Designing a minibinder against TsaB

A phenylalanine on one of the target's helices, with alanine and glycine close by, offers a broad nonpolar surface to a binder. The target is TsaB from Phnomibacter, the dimerization subunit of the tRNA threonylcarbamoyltransferase complex. Nothing here is tested at the bench: structures and effects on binding all come from a model.

Target sequence: MSTILCIDTAGEQGMLLLMQQGECVAMRSNPEQQTHAAFLQPAIADMLQQTGIAMKNIQAVAVSNGPGSYTGLRVGLAAAKGLCFALNIRLITLGTLDIMAKAMHQLQPAADAYCPMIDARRMEVFTALYNNALQQLHAPAAVLLDEQFLQTERTTQRIVYAGSGAAKWTTLIKENNLIISEAAWRDAFVTLAGQAFQLQQWADTAYAEPFYCKAFYQPVKKTAE

Starting binder, 63 residues: MDEFEKAILEFINFAVRGDLKSLRKFERYIEEAKRRGDEEFYRRLKALEDSDEKDRERWRRRR

Modelled complex:
């Protein structure tokens, strides 16, 4: 019934998935971030040829929308928008932190909370906090890591940390981080894309942009003093 | 894979890589559609090209 093409070039590992009826029927991955742009077209063509699925039968494109690599996000979103316009189909955008949290929940379902972290350089991360039901307790933001981060939550909850930014955090607080496997990432993406499709959670194809956690645009007009 | 699907793939390759060879192939599909009077195919391909130009303009303004 539903045929969805899934694109994730936000991080170091690029991924394409082809879904039918809520299941992944083909996957291609690219381990080099700087070549994600070259990877997409031949991998899409190859997946369609190998599965025998016609491009006209794709009913939506789902794309990870960040936060993540600026260049990688642009590449994935450009491909997704192009396909949606060409095929007159819907665009689904999925937050990268939402995908991570779903994968973390799949891997450790008994945790009280999930805190995915994407490296933003130095001691900064893009992060959010999700409870066990994957509701956001803290919205995505850029955070400067110090020992005060999540201090209250850390004393009352078992929090799992994962992602490219997690190691510097877990080193600081002397904990371990979770490694999100490719399979967990795939299954999380497939689940969220399928849910968004069934609930008709469409993005605006013309105006979709990468999600950026901007913490530091601060010189607002309050300087009139 | 049919002619429209091939045109889309060339366009996607250009849109994400800037590969001018792919752009040339895509433009040939547009010209062929116009030559044979396939107005629906022509319109779909032109809309895709116009959408990409608007997207590129938004990215330039972000600098």
């Amino acid at each position: 019934m539903s045929t969805i093409l899934c694109i994730d070039t936000a991080g170091e590992q690029g991924m394409l998935l082809l879904m039918q009826q809520g299941e992944c029927v083909a996957m291609r991955s690219n381990p080099e971030q700087q070549t994600h742009a070259a990877f997409l077209q031949p991998a899409i063509a190859d997946m369609l040829q190998q599965t025998g699925i016609a491009m006209k039968n794709i009913q939506a494109v789902a794309v990870s929308n960040g936060p993540g690599s600026y260049t990688g996000l642009r590449v994935g979103l450009a491909a997704a928008k192009g396909l949606c316009f060409a095929l007159n189909i819907r665009l689904i955008t999925l937050g990268t932190l939402d995908i991570m949290a779903k994968a973390m929940h799949q891997l450790q379902p008994a945790a009280d909370a999930y805190c995915p972290m994407i490296d933003a350089r130095r001691m900064e991360v893009f992060t959010a906090l999700y409870n066990n039901a994957l509701q956001q307790l803290h919205a995505p933001a850029a955070v400067l890591l110090d020992e005060q981060f999540l201090q209250t939550e850390r004393t009352t909850q078992r929090i799992v940390y994962a992602g490219s930014g997690a190691a510097k955090w877990t080193t600081l607080i002397k904990e371990n981080n979770l490694i999100i496997s490719e399979a967990a990432w795939r299954d999380a993406f497939v689940t969220l894309a399928g849910q968004a499709f069934q609930l008709q959670q469409w993005a605006d194809t013309a105006y979709a942009e990468p999600f950026y956690c901007k913490a530091f645009y601060q010189p607002v007009k309050k300087t009139a003093e | 894979m049919d002619e429209f699907e091939k045109a889309i793939l060339e366009f996607i390759n250009f849109a994400v890589r800037g590969d001018l060879k792919s752009l040339r192939k895509f433009e040939r599909y547009i010209e062929e559609a116009k030559r044979r009077g396939d107005e629906e195919f022509y319109r779909r391909l032109k809309a895709l090209e116009d959408s990409d130009e608007k997207d590129r303009e938004r990215w330039r303004r972000r600098r």

Mutated residues always belong to the binder, and the partners they touch belong to the target. Each mutant is made from, and compared with, the best design so far.

1. Problem: In the binder's first helix, E5 hydrogen-bonds to the M55 backbone, L9 packs against Q41, A45 and M55, and R17 against A37 and A38. In its third helix, S51 touches F85. Does binding survive E5A/L9I/R17A/S51V intact? Solution: No, predicted binding weakens greatly, and the model cannot place the binder reliably. Alanine cannot make the glutamate's hydrogen bond, but no one mutation can be blamed.

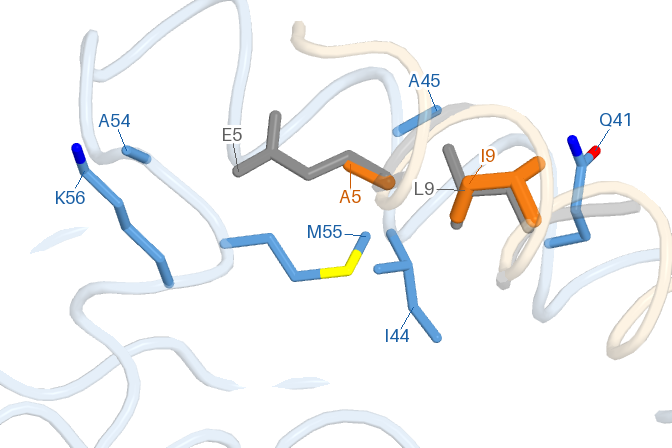
L9I and E5A laid onto the earlier pose near target Q41, A45 and M55, with old side chains gray, new ones orange and target residues blue. These views use one predicted model apiece and draw its polar contacts as dashes; the description keeps to bonds found in a majority of the models.

2. Problem: The small, polar S51 touches only F85. Does S51F hurt binding? Solution: No, it is predicted to help greatly. F51 packs against K81, F85 and T205, probably because its ring covers nonpolar surface that serine cannot reach. Binder L9 and F11 gain contacts with I44 and G82, and V16 gains a backbone hydrogen bond to R74, although L48 leaves G82. S51F is carried forward.

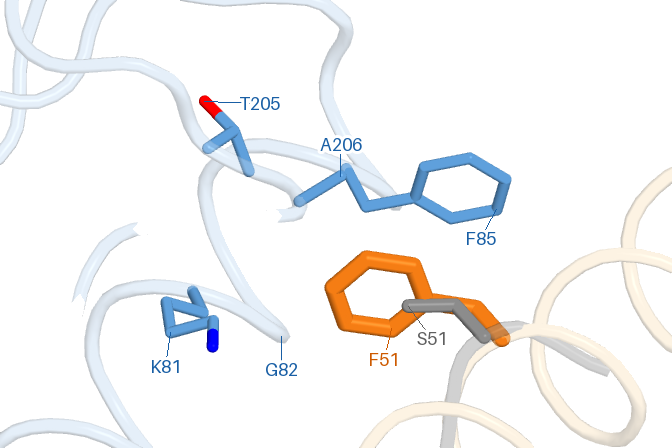
S51F beside target K81, F85 and T205.

3. Problem: I8 rests on M55, A86 and L87, E10 hydrogen-bonds to Q41, and R17 lies against A37 and A38. R58, near the like-charged K81, touches Y207 and hydrogen-bonds to the A206 backbone. How does I8V/E10D/R17S/R58K compare with the best design so far? Solution: It probably underperforms. V8 loses L87, D10 only grazes Q41, S17 has no lasting partner, and K58 keeps its hydrogen bond but loses Y207. Binder F4 gains A86, yet the shorter side chains together seem to give up too much.

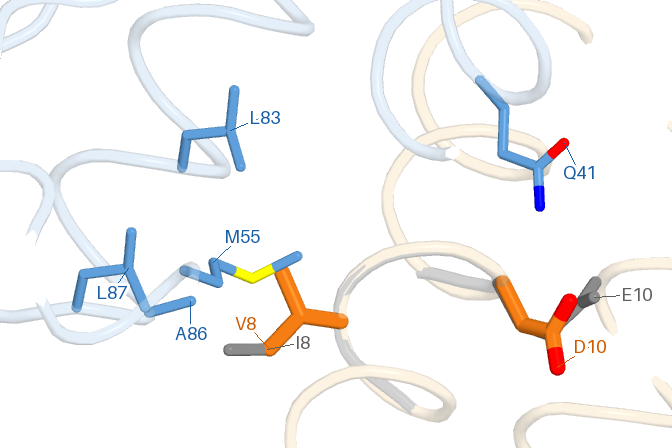
I8V and E10D near target Q41, M55, A86 and L87.

4. Problem: I8 and L9 flank M55, E10 bonds to Q41, and F51 covers K81, F85 and T205. Would I8M/L9M/E10K/F51M help or hurt the interaction? Solution: It hurts badly in the prediction, leaving no dependable binding mode. Flexible methionines may replace shaped side chains poorly, though the charge reversal could also contribute.

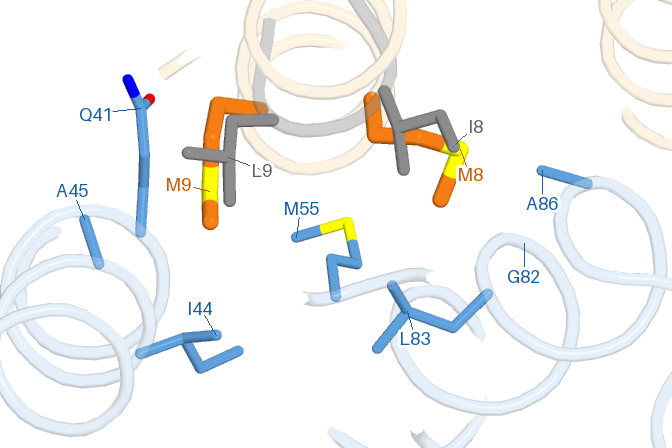
L9M and I8M near target I44, M55 and A86.

5. Problem: A15 makes a backbone hydrogen bond to R74, K21 has no regular partner, R58 meets A206 and Y207, and W59 packs against Y70, R74, L77 and P210. Is A15G/K21E/R58K/W59E a stronger binder or a weaker one? Solution: A much weaker one, by prediction, with no trustworthy placement. Glycine may loosen the first helix and the tryptophan's packing is removed, but these effects cannot be separated.

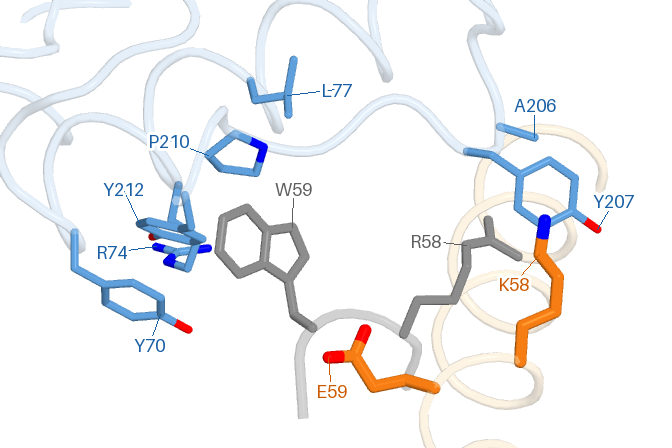
W59E and R58K laid onto the earlier pose near target Y70, R74 and Y207.

6. Problem: V16 nestles among A37, V75 and A79, with its backbone bonded to R74. If the budget covers only mutants that improve binding, does V16Y qualify? Solution: It doesn't; predicted binding falls sharply and the binder's position becomes uncertain. Tyrosine is probably too large for this recess.

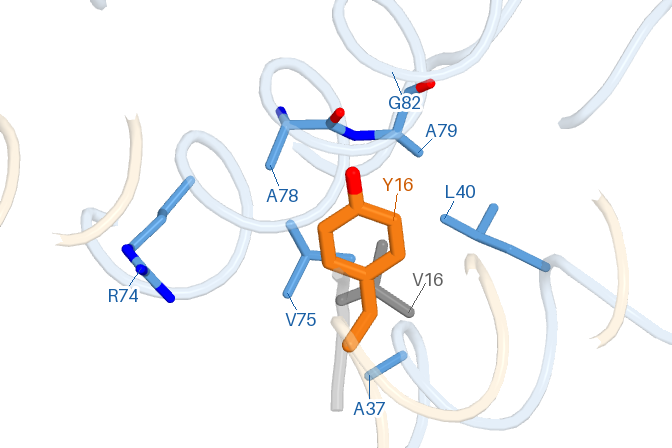
V16Y among target A37, V75 and A79.

7. Problem: Phenylalanine lacks tyrosine's hydroxyl. With the same valine contacts to A37, V75 and A79 at stake, does binding survive V16F? Solution: No, modelled binding again drops steeply, with no convincing complex. Both rings fare alike, which points to bulk more than to the hydroxyl.

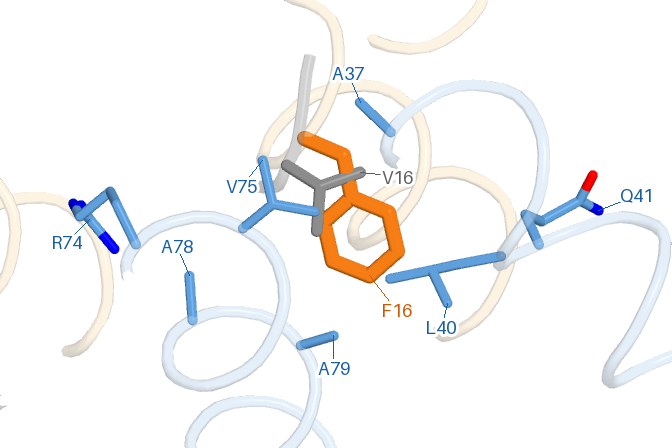
V16F among target A37, V75 and A79.

8. Problem: D2 has no consistent contact, E5 bonds to the backbone of M55 and K56, I12 packs against A79, G82 and L83, and binder D55 forms a salt bridge with K81. Does D2W/E5V/I12S/D55Y hurt binding? Solution: Yes, severely, according to the model, which finds no reliable fit. Hydrogen bonding, nonpolar packing and a charge pair are all disturbed, and any of them could matter.

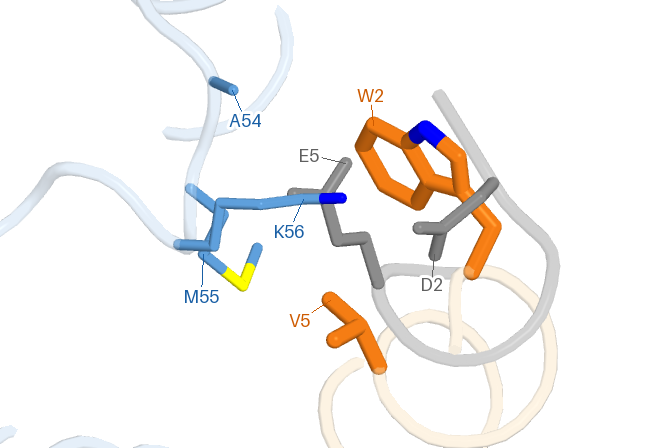
D2W and E5V laid onto the earlier pose near target A54, M55 and K56.

9. Problem: V16 and R17 share A37, while R58 meets A206 and Y207, and W59 spans Y70, R74, L77 and P210. How does V16Y/R17S/R58K/W59E measure up? Solution: It probably falls far short, and its placement is unresolved. V16Y does this alone, so we learn little about the other mutations.

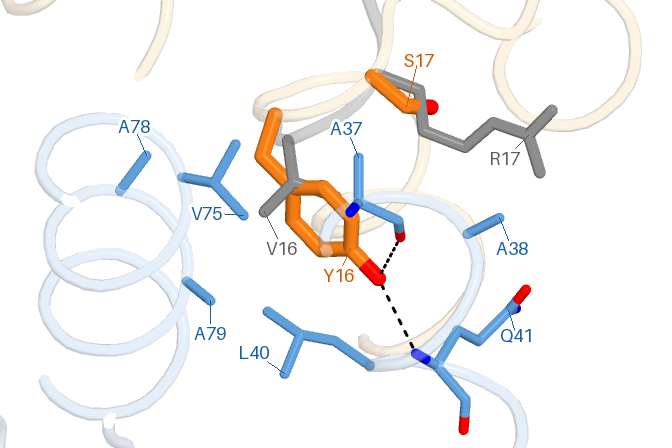
V16Y and R17S near target A37, A38 and V75.

10. Problem: I8 fits between M55, A86 and L87. Would I8W help or hurt? Solution: It is expected to hurt greatly, and no credible complex emerges. The indole ring probably overfills a space shaped for isoleucine.

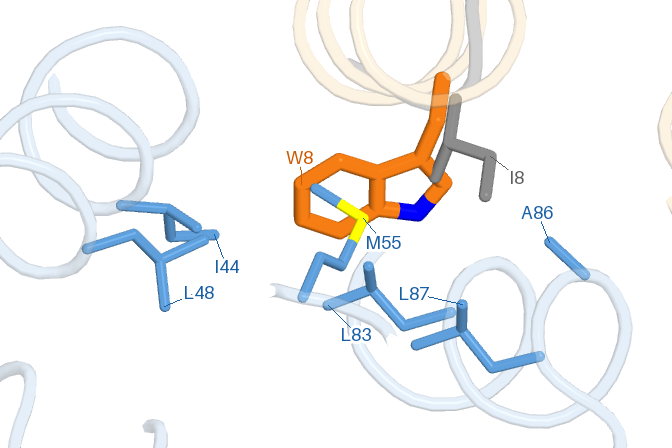
I8W laid onto the earlier pose near target M55, A86 and L87.

11. Problem: L9 reaches Q41, I44, A45 and M55. Which better describes L9T, stronger or weaker? Solution: Much weaker in the model, with no settled binding mode. Threonine is shorter, more polar and less comfortable in a helix, so it probably cannot fill this greasy patch.

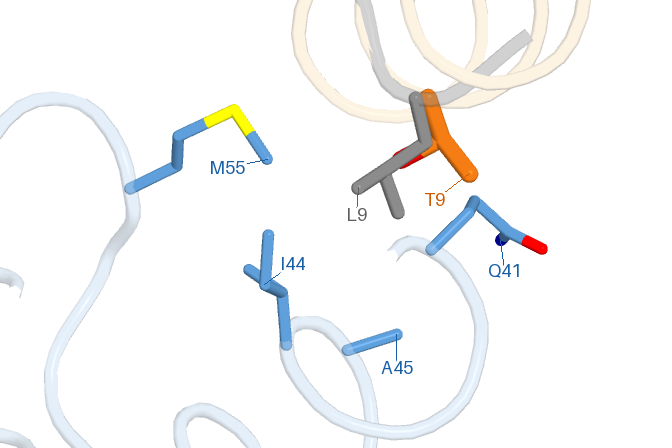
L9T beside target Q41, I44, A45 and M55.

12. Problem: R63, at the binder's tail, just brushes Y70. Does R63F earn a place in a budget reserved for improvements? Solution: It doesn't; predicted binding is essentially flat. F63 packs against Y70 and Y212, but contacts from a presumably mobile terminus may be worth little. The mutation is not kept.

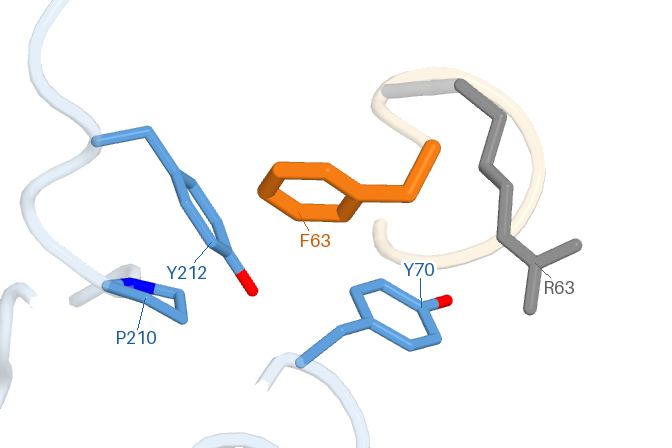
R63F beside target Y70, P210 and Y212.

13. Problem: E10 bonds to Q41, R44 grazes A86, binder D55 pairs with K81, and W59 lies on Y70, R74, L77 and P210. Does binding survive E10M/R44K/D55E/W59E intact? Solution: Yes, and it is predicted to improve. M10 packs against Q41, K44 has no stable partner, E55 keeps the salt bridge, and E59 touches only R74. Binder F51 loses T205, R58 loses Y207, and R56 no longer sits close to the like-charged R74. Better charge matching near K81 and R74 may outweigh the lost packing, though no single mutation earns the credit. The tryptophan is evidently dispensable here, so W59E need not explain mutant 5. All four mutations are carried forward.

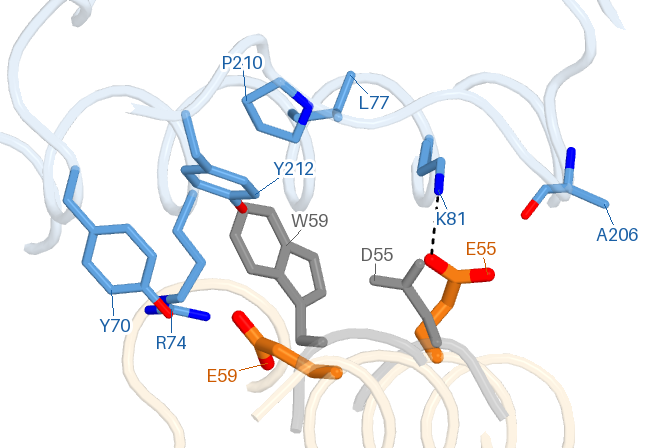
W59E and D55E near target Y70, R74 and K81.

14. Problem: F11 touches G82, I12 packs against A79, G82 and L83, A15 skims R74 and A78, and R62 forms a salt bridge with E209. Does F11A/I12L/A15L/R62L hurt binding? Solution: Yes, predicted binding suffers greatly, and the binder shifts. A11 loses steady contact, L12 trades G82 for Q41, L15 grazes G82, and L62 meets Y70 instead of E209. Binder F51 moves from F85 to A78, while the E55–K81 salt bridge and the R58–A206 hydrogen bond disappear. Reshaping the first helix's face may dislodge the third helix too.

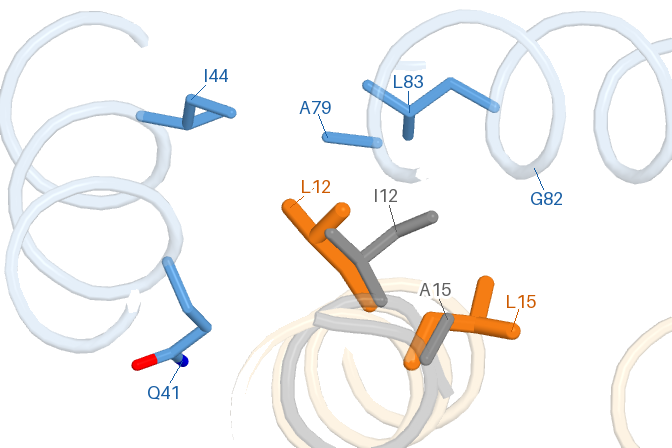
I12L and A15L near target Q41, A79, G82 and L83.

15. Problem: I8 contacts M55, A86 and L87, V16 sits among A37, V75, A78 and A79, F51 covers K81 and F85, and R62 pairs with E209. How does I8M/V16Y/F51Y/R62M compare? Solution: It probably performs far worse, with no firm placement. Tyrosine at 16 is again the likely cause, leaving the other mutations unjudged.

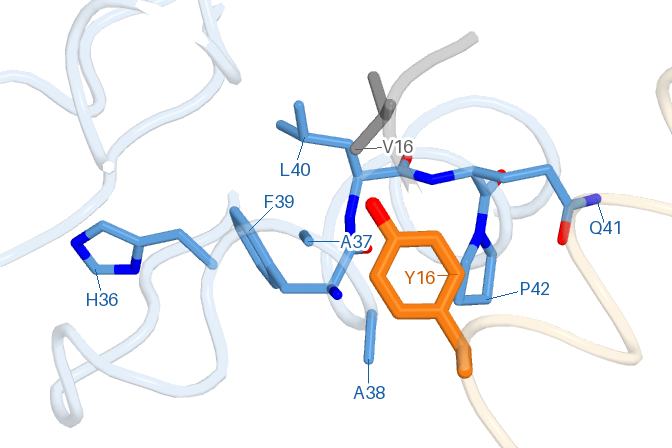
V16Y laid onto the earlier pose near target A37, A38 and L40.

16. Problem: D52, in the third helix, has no lasting contact with the target. Would D52M help or hurt? Solution: It hurts predicted binding. M52 also finds no partner. Binder F51 gains G82, but V16 loses its backbone bond to R74, and R63 approaches that like-charged residue. The effect seems indirect, and the contacts do not fully explain it.

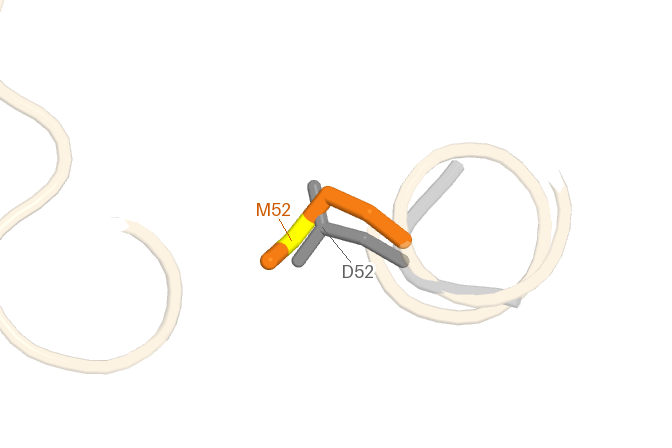
D52M, with no target residue close enough to be drawn.

The best design overall is mutant 13, carrying E10M/R44K/S51F/D55E/W59E. It is predicted to bind far better than the start, with a confidently modelled interface.

Final binder: MDEFEKAILMFINFAVRGDLKSLRKFERYIEEAKRRGDEEFYRKLKALEDFDEKERERERRRR

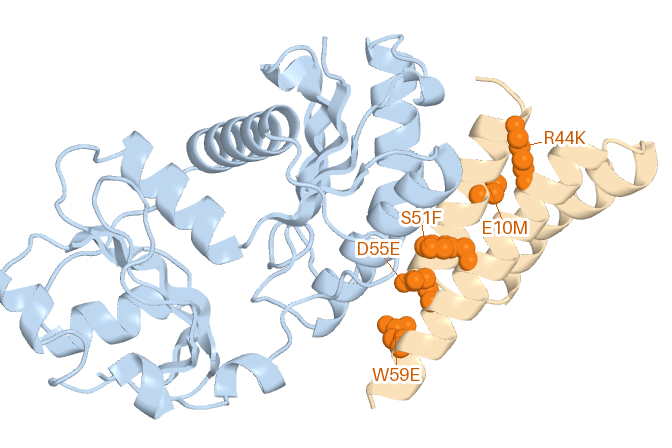
The final complex, with the target pale blue, the binder pale orange and side chains that differ from the start as orange spheres.

What does this target want? The predictions favor medium-sized aliphatic side chains along the binder's first helix: I8 and L9 around target M55, I12 against target A79, G82 and L83, and a compact V16 beside target A37 and V75. On the third helix they favor phenylalanine at 51, covering target F85 and K81, the clearest gain from a single mutation.

Around this core, the best model pairs binder E55 with target K81 and binder R62 with target E209, places binder E59 by target R74, and uses binder E5 and R58 to hydrogen-bond to the target's backbone. None of these is tested alone. The predictions argue against aromatic rings at binder position 16, tryptophan at 8, threonine at 9 and methionine at 52, and they show no reward for an extra ring at the tail.